The target is the lipocalin-like domain-containing protein from Owenweeksia hongkongensis, and the binder is a nanobody.

Target sequence: MGKYFLSIFLLITGNSIIAQVDIELLHKRWTQAFLNDSNAVVPIGLTRGGLDHIIFSEDGELTFEGAPMCGIGLNYYGDWALNSKDSILTLRYTSKQDIFSGESQIDETEVYKIEKLSPTNLILSELNSKDPRRLSWLYESK

Starting nanobody, numbered sequentially along the chain shown: QVQLQESGGGLVQAGGSLRLSCAASGSISSPVVMGWYRQAPGKQREFVAISTSTKTYYAGSVKGRFTISRDNAKNTVYLQMNSLEPEDTAVYYCNVQYRAKEYWGQGTQVTVSA

A model of the two together, with the target as the first chain:
């Protein structure tokens, strides 16, 4: 039953659910979100500390804006890369900025499989993990 | 503006070894990702190995047998393939990602006979 439905879905849509990542959809400021038990991306309610944001610029620059906390460094900067055919997103952080120490150089990379990318939803999972952590992001136009 | 040249493929018996190379030329410096993917006849393309500035990742089917390395001065990525099995038969593609763009090589055939 499930295999039969999946085959019909793939034939009907003409859009492959397994291979097409539209890079243009990434070029926004994404807001930290919650992935519920039905795998739906839902907004996190009001928090006193705010929410994380991640920005993928068209020129390949990456900004992670951490939710503000008392006296703690909040932002990371670097670049990003997308393998759109295989839905693999790589984040490279090359600097961080905090209130105490200012800007410092780092070298950190994270590699994810994109499980979903739509105009409003981004779901990532850790690559090559037996129990991958999943992250979700939401875009809400104002 | 960026071109990729793969080399090192060929025919080898099971248990043998091959080393693939991929050199990136053109206006390129410090690519975020260099990696290898493969597509066997009748199968979907799959990732084989990925090298970032700090980490390497391998598909489970090749871990322990294949080793990715890169020479940043030459913008070149290598794949050392040891203990080859007939199931490793595929076209191997180099992939480079730089400044939010992705580049693919034309592919090199690897054939492993029993």
């Amino acid at each position: 039953m499930g295999k039969y439905f999946l085959s019909i879905f793939l034939l009907i849509t003409g859009n492959s659910i397994i291979a097409q990542v539209d890079i243009e959809l990434l070029h926004k400021r994404w807001t930290q979100a919650f992935l519920n038990d039905s795998n739906a991306v839902v907004p996190i309610g009001l928090t006193r500390g705010g929410l994380d944001h991640i920005i993928f610029s068209e020129d390949g620059e990456l900004t992670f804006e951490g939710a503000p906390m008392c006296g703690i460094g909040l932002n990371y900067y670097g670049d990003w890369a997308l393998n759109s055919k295989d839905s693999i997103l790589t984040l490279r952080y090359t600097s961080k900025q905090d209130i105490f120490s200012g800007e410092s150089q780092i070298d950190e990379t994270e590699v994810y499989k994109i499980e979903k990318l739509s105009p409003t939803n981004l779901i990532l999972s850790e690559l090559n993990s037996k129990d991958p952590r999943r992250l979700s992001w939401l875009y809400e136009s104002k | 503006q960026v071109q990729l040249q793969e080399s090192g493929g060929g025919l080898v018996q099971a248990g043998g070894s091959l080393r693939l190379s991929c050199a990136a030329s053109g206006s390129i410096s410090s690519p975020v990702v260099m990696g290898w993917y493969r597509q066997a006849p009748g199968k979907q393309r799959e990732f084989v190995a990925i090298s970032t500035s700090t980490k390497t990742y391998y598909a489970g089917s090749v871990k322990g047998r294949f080793t990715i390395s890169r020479d940043n001065a030459k913008n070149t990525v290598y794949l050392q393939m040891n203990s080859l099995e007939p199931e490793d038969t595929a076209v191997y593609y180099c992939n480079v990602q730089y400044r939010a763009k992705e580049y693919w090589g034309q592919g090199t055939q690897v054939t492993v006979s029993a």

Everything below, structures and outcomes alike, was computed; none of it was measured in an assay.

The first candidate carried a single CDR2 substitution, Y58K. With Y58K, the binder was predicted to bind the target less tightly. In the baseline, the backbone of Y58 made a hydrogen bond to the target's N128, and its side chain had no notable contact. K58 lost that bond and only grazed N128. Elsewhere, the binder's R70 came close to the target's R92, like charge facing like, and I50 no longer packed against the target's I88. The added positive charge may have contributed to the loss. The starting design remained the baseline.

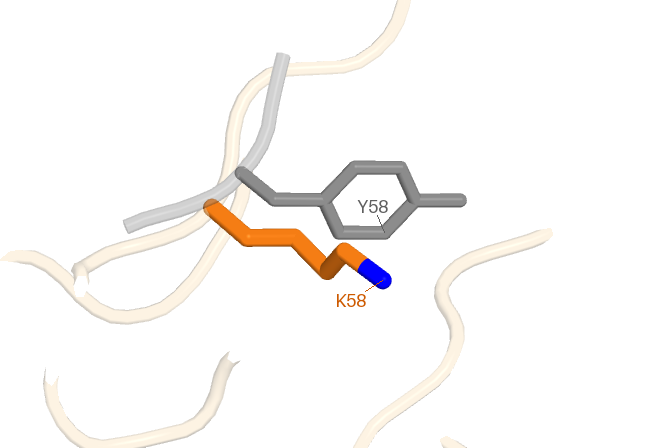
Y58K, with the old side chain in gray and the new one in orange; no target residue, which would be blue, lies close enough to be drawn. The close-ups each come from a single predicted structure, whose polar contacts are dashed; only those that persist from model to model count as bonds in the text.

Next came E102Y, in CDR3. If E102Y were engineered into this binder, the target would be expected to find it a much looser partner. E102 packed against the target's N83, and its side chain hydrogen-bonded to both the backbone and the side chain of the target's S84. With tyrosine there, the modelling gave no placement worth trusting, so its new contacts can't be described. A plausible reason is that tyrosine is bulkier and lacks the carboxylate that served S84. The baseline was unchanged.

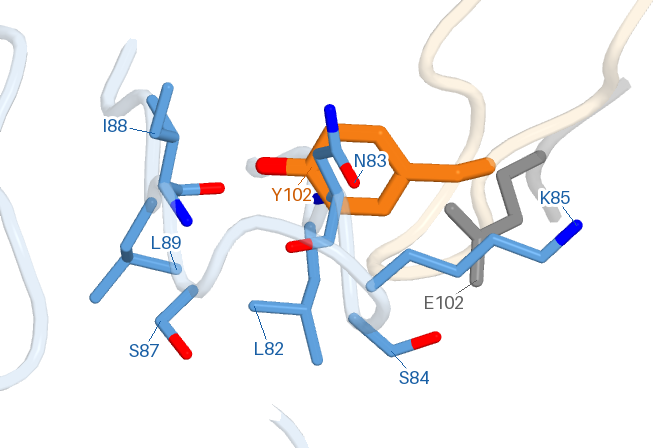
E102Y, laid onto the earlier design's pose, near target residues N83, S84 and K85.

The substitution after that was S53N, in CDR2. Carrying S53N, the binder was probably much weaker than the baseline, according to the predictions. S53 is small, and its side chain hydrogen-bonded to the target's D107. Asparagine can hydrogen-bond too, so polarity alone doesn't account for the drop; its larger size may be what this spot could not absorb. No reliable pose emerged to test that idea. The baseline stood.

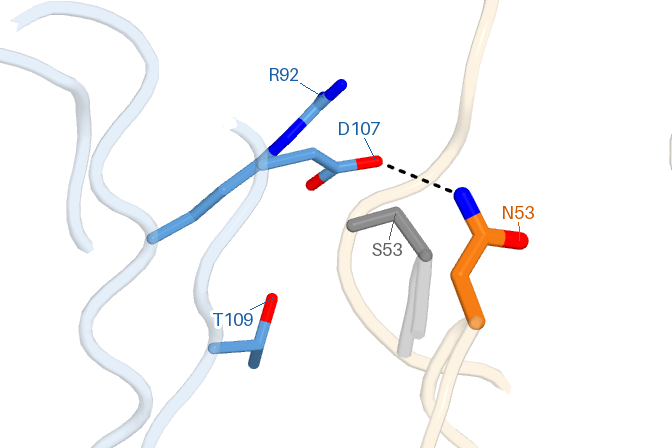
S53N, with target residues R92, D107 and T109.

The next candidate changed CDR3 at a small residue: A100M. The A100M mutation was predicted to compromise affinity for the target severely. A100 made only marginal contact with a group of target residues, I23, E58, D59, G60 and W80. Methionine is much longer, and the likeliest reading is that there was too little room for it, though the model of the variant was too uncertain to show where the side chain went. The starting design was still the one to beat.

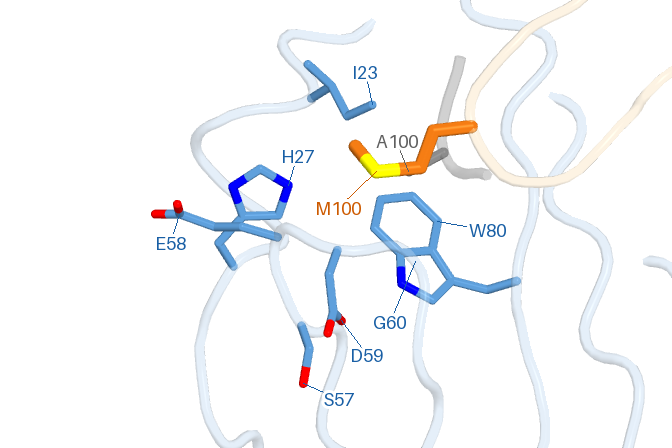
A100M, with target residues including I23, E58, D59, G60 and W80.

Position 58 was then revisited with Y58T. Predicted affinity for the target after Y58T: essentially unchanged. T58 had no lasting contact with the target, so the backbone hydrogen bond to N128 was gone, as it was with lysine. The binder's F47 also stopped packing on the target's L127, and I50 on I88. The contacts don't explain why these losses cost nothing. Compared with Y58K, though, the result suggests that the bond to N128 is dispensable and that the lysine's charge was the likelier problem. Being no better, the candidate was not carried forward.

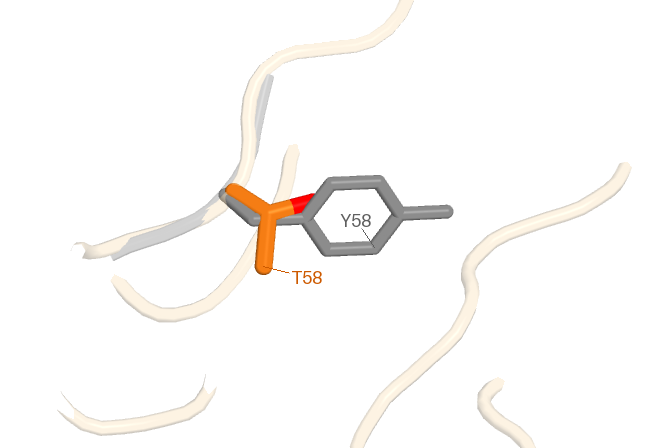
Y58T, with no target residue close enough to be drawn.

The next substitution was V32L, in CDR1. With V32L, the binder was predicted to bind the target more tightly. V32 packed against the target's A81, T90 and R92. L32 kept all three and reached D79 and W80 as well, while the hydrogen bond from the backbone of S30 to R92 was lost. The gain probably reflects the larger hydrophobic side chain covering more of the target's surface. V32L was carried forward, and the baseline now had L32.

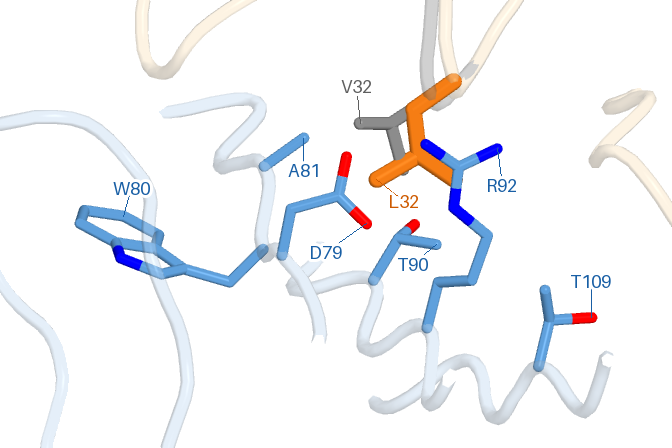
V32L, with target residues D79, W80, A81, T90 and R92.

Two substitutions were then made together: L32I in CDR1 and Q97L in CDR3. If L32I and Q97L were engineered into this binder, the target would be expected to find it an unchanged partner. I32 packed against the same five target residues as L32. At position 97, glutamine had packed on the target's A81 and N83 and hydrogen-bonded through its side chain to the backbone of L82; leucine gave up that bond and packed on all three. Greater hydrophobic contact may have offset the lost bond, but the pair can't be separated. The baseline kept L32 and Q97.

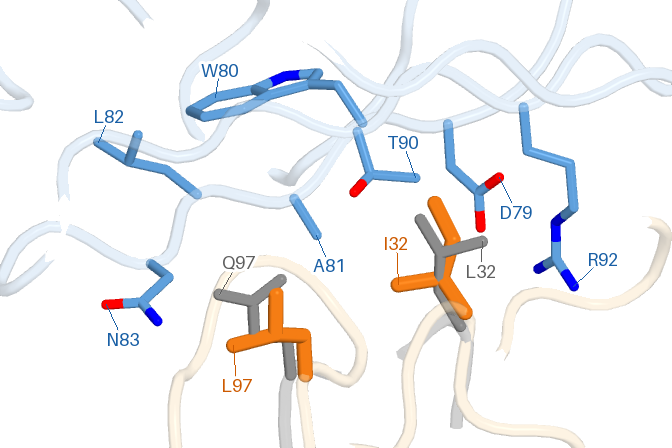
L32I and Q97L, with target residues including W80, A81, L82, N83 and R92.

Another pair followed, V33S in CDR1 with Q97L in CDR3. Carrying V33S and Q97L, the binder was probably much stronger than the baseline, according to the predictions. V33 had packed on the target's T90, which S33 hardly met. L97 packed on A81 and N83, without glutamine's bond to L82. Meanwhile S30 hydrogen-bonded to the target's R92 through both backbone and side chain, and the backbone of P31 did so too. These new bonds may account for part of the gain, but neither substitution can claim it alone. Both were carried forward, so the baseline now had L32, S33 and L97.

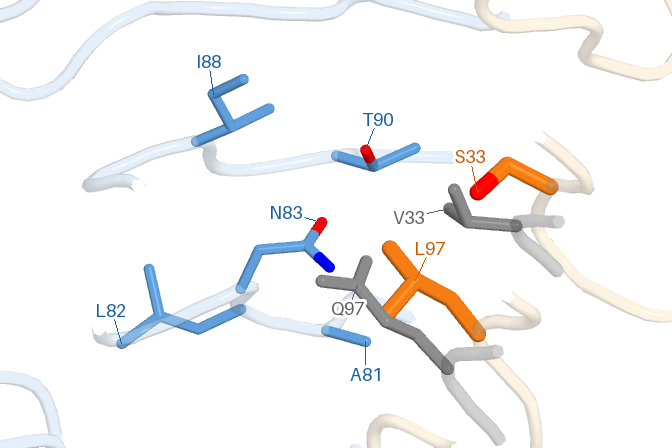
V33S and Q97L, with target residues A81, L82, N83, I88 and T90.

The next candidate paired two CDR2 substitutions, T54H and Y57F. The T54H and Y57F mutations together were predicted to compromise affinity for the target severely. T54 had packed on the target's D107 and hydrogen-bonded to both the backbone and the side chain of T109. H54 hydrogen-bonded to D107 instead and lost both bonds to T109. F57 still packed on V111 and L127, as tyrosine had. The binder's T52 and P31 also lost hydrogen bonds, to T109 and R92 respectively. The broken bonds around T109 are a reasonable suspect, though the pair leaves the blame shared. The baseline was unchanged.

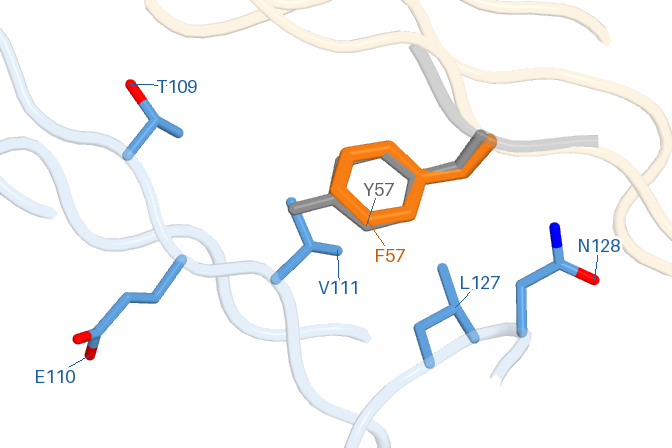
Y57F, from the T54H and Y57F pair, with target residues including V111 and L127.

Position 57 was then changed on its own, to Y57K. Predicted affinity for the target after Y57K: sharply reduced. Y57 packed on the target's V111 and L127, both hydrophobic. Lysine replaces an aromatic ring with a flexible, charged chain, which probably suits those neighbors poorly. The variant's own pose was too uncertain to read. The candidate was dropped.

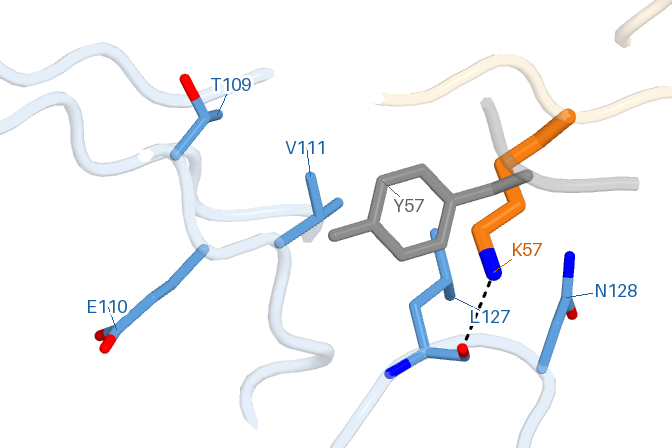
Y57K, with target residues including V111 and L127.

K55D in CDR2 and L97Q in CDR3 were tried together next. With K55D and L97Q, the binder was predicted to bind the target less tightly. The side chain of K55 had hydrogen-bonded to the backbone of the target's T109; D55 scarcely met it. Q97 kept contact with A81 but not N83, and E102 lost its hydrogen bonds to S84. Swapping a positive charge for a negative one beside the target's acidic D107, E108 and E110 was probably unhelpful, but the share due to each substitution is unknown. The baseline kept K55 and L97.

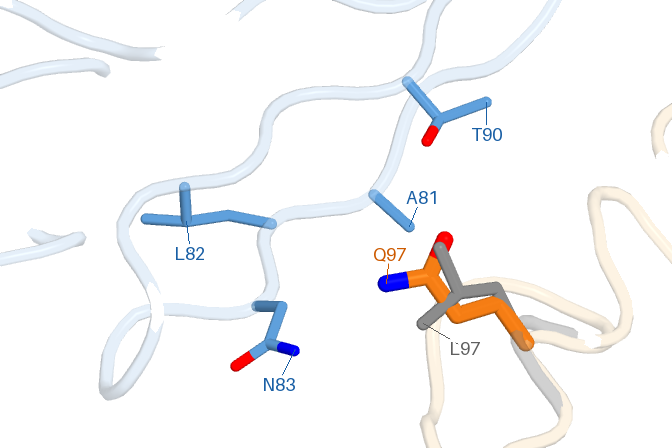
L97Q, from the K55D and L97Q pair, with target residues A81, L82, N83 and T90.

Another pair came next: K55R in CDR2 and K101S in CDR3. If K55R and K101S were engineered into this binder, the target would be expected to find it an unchanged partner. R55 kept both the positive charge and the side-chain hydrogen bond to the backbone of T109. K101 had no lasting contact with the target, and S101 only brushed A81. Preserved chemistry at 55 and a bystander at 101 would fit the level result. Neither substitution was adopted.

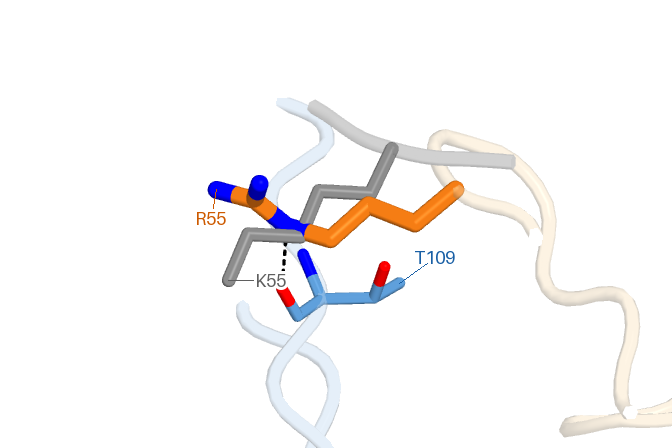
K55R, from the K55R and K101S pair, with target residue T109.

The next substitution was L97F, in CDR3. Carrying L97F, the binder was probably much weaker than the baseline, according to the predictions. F97 packed on the target's A81 and N83, as leucine had, and on L82 too. But the side chain of S30 lost its hydrogen bond to R92, T52 lost its bond to T109, and T54 lost one of its two. Phenylalanine's bulk may have shifted the binder enough to break contacts elsewhere. L97 stayed.

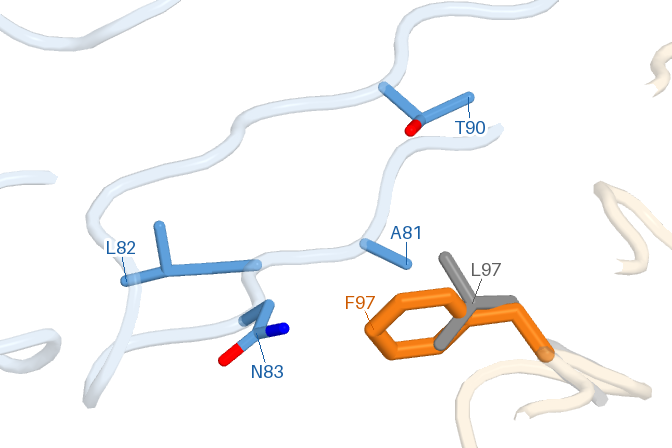
L97F, with target residues A81, L82, N83 and T90.

Two neighboring CDR1 substitutions were then combined, L32E and S33G. The L32E and S33G mutations together were predicted to compromise affinity for the target severely. L32 packed on the target's W80, A81, T90 and R92, while S33 made only slight contact with T90. Neither new residue could be placed with confidence. A charged glutamate in place of a hydrophobic leucine is the more obvious liability, but the glycine can't be cleared. The baseline held.

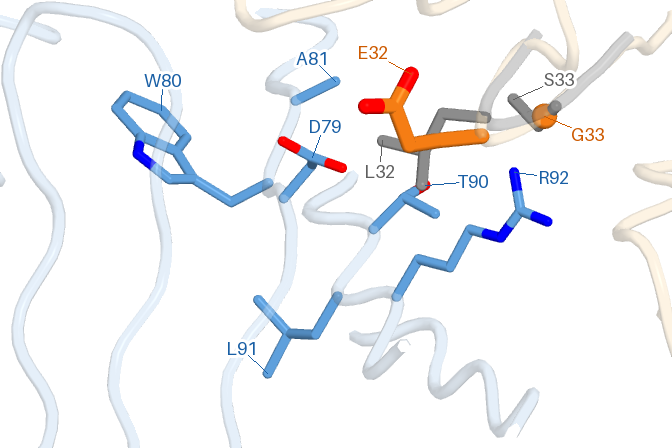
L32E and S33G, with target residues including W80, A81, T90 and R92.

The next candidate changed CDR1 at S29L. Predicted affinity for the target after S29L: about the same. Neither S29 nor L29 had a lasting contact with the target, which fits the flat result. With no advantage to show, S29L was not carried forward.

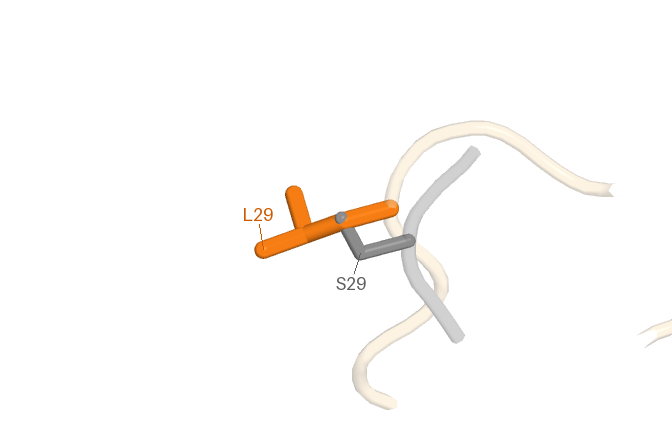
S29L, with no target residue close enough to be drawn.

I50L and T54E, both in CDR2, were tried together next. With I50L and T54E, the binder was predicted to bind the target much less tightly. I50 had packed on the target's I88, and T54 had packed on D107 and hydrogen-bonded to T109. The variant's contacts could not be modelled reliably. Placing a negative charge near the target's D107 and E108 probably hurt, although I50L may have contributed. The baseline remained in place.

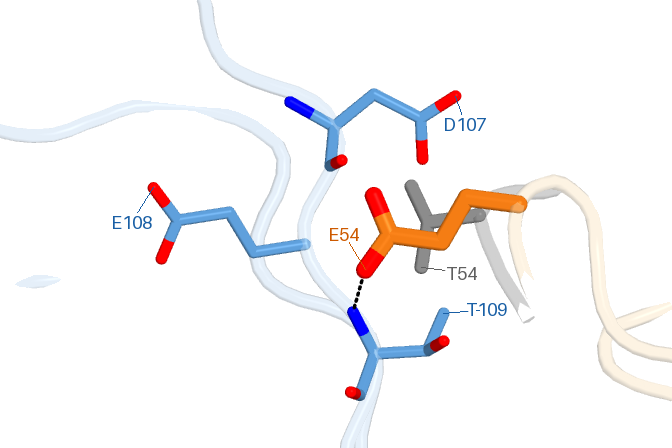
T54E, from the I50L and T54E pair, with target residues D107, E108 and T109.

The next pair was L32Y in CDR1 and Y58L in CDR2. If L32Y and Y58L were engineered into this binder, the target would be expected to find it a much looser partner. Y32 hydrogen-bonded to the target's D79 and packed on D79 and R92, but lost W80, A81 and T90. L58 gave up the backbone bond to N128. S30 and P31 also lost hydrogen bonds to R92. Tyrosine's larger, more polar side chain may have been a poor substitute for leucine, but the effects remain entangled. The pair was rejected.

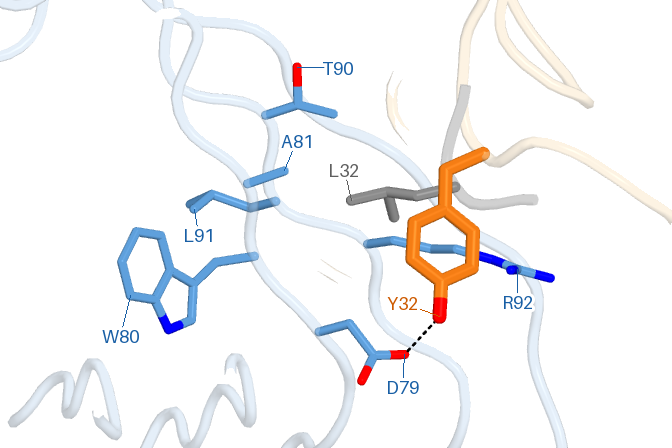
L32Y, from the L32Y and Y58L pair, with target residues including D79, W80, A81 and R92.

Position 50 was then tested alone, with I50P. Carrying I50P, the binder was probably much weaker than the baseline, according to the predictions. I50 packed on the target's I88. Proline is smaller and restricts the backbone, either of which could disturb this part of CDR2, but no dependable pose showed which mattered. The baseline was not replaced.

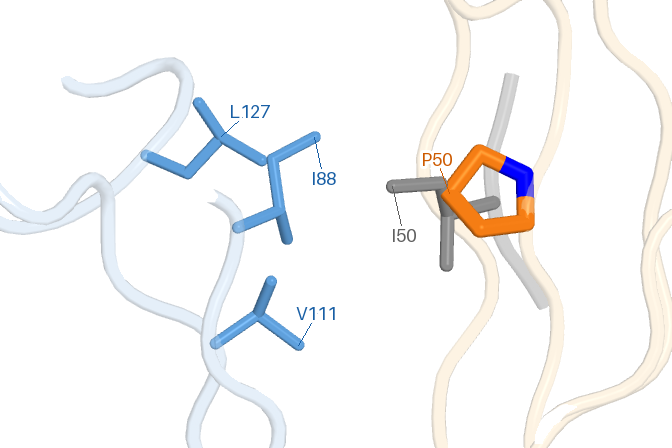
I50P, with target residues I88, V111 and L127.

The run ended there, with the best design being the start plus V32L, V33S and Q97L. It was predicted to bind far better than the starting nanobody, through a confidently modelled interface.

Final nanobody: QVQLQESGGGLVQAGGSLRLSCAASGSISSPLSMGWYRQAPGKQREFVAISTSTKTYYAGSVKGRFTISRDNAKNTVYLQMNSLEPEDTAVYYCNVLYRAKEYWGQGTQVTVSA

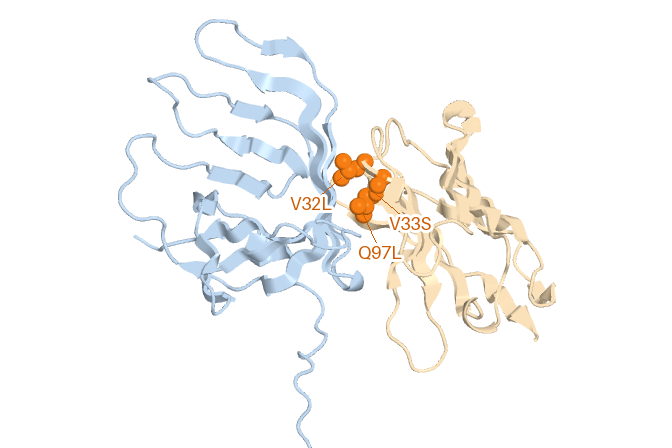
The whole final complex, with the target in pale blue, the binder in pale orange and the side chains that differ from the start as orange spheres.

Taken together, the predictions favor a binder that sets a medium-sized hydrophobic side chain at position 32 against the target's W80, A81, T90 and R92. Leucine beat valine there, and isoleucine looked equivalent in a pair; glutamate and tyrosine appeared only in losing pairs. Position 97 seems to want leucine, next to A81 and N83, and phenylalanine was too much. Serine at 33 came with the largest predicted gain, but always alongside L97.

In CDR2, the predictions favor an aromatic residue at 57 against V111 and L127, with lysine to be avoided. They also favor isoleucine at 50 against I88, a small serine at 53 by D107, and a positive side chain at 55 that can reach the backbone of T109. Threonine at 54 is best left alone, since both replacements sat in pairs that failed badly. In CDR3, E102 should stay to serve S84, and A100 should stay small. Positions 29 and 58 look more forgiving, though lysine at 58 was costly. The general cautions are to keep added negative charge away from the acidic stretch around D107 and E108, and not to assume that more contact at one residue will raise the predicted affinity of the whole binder.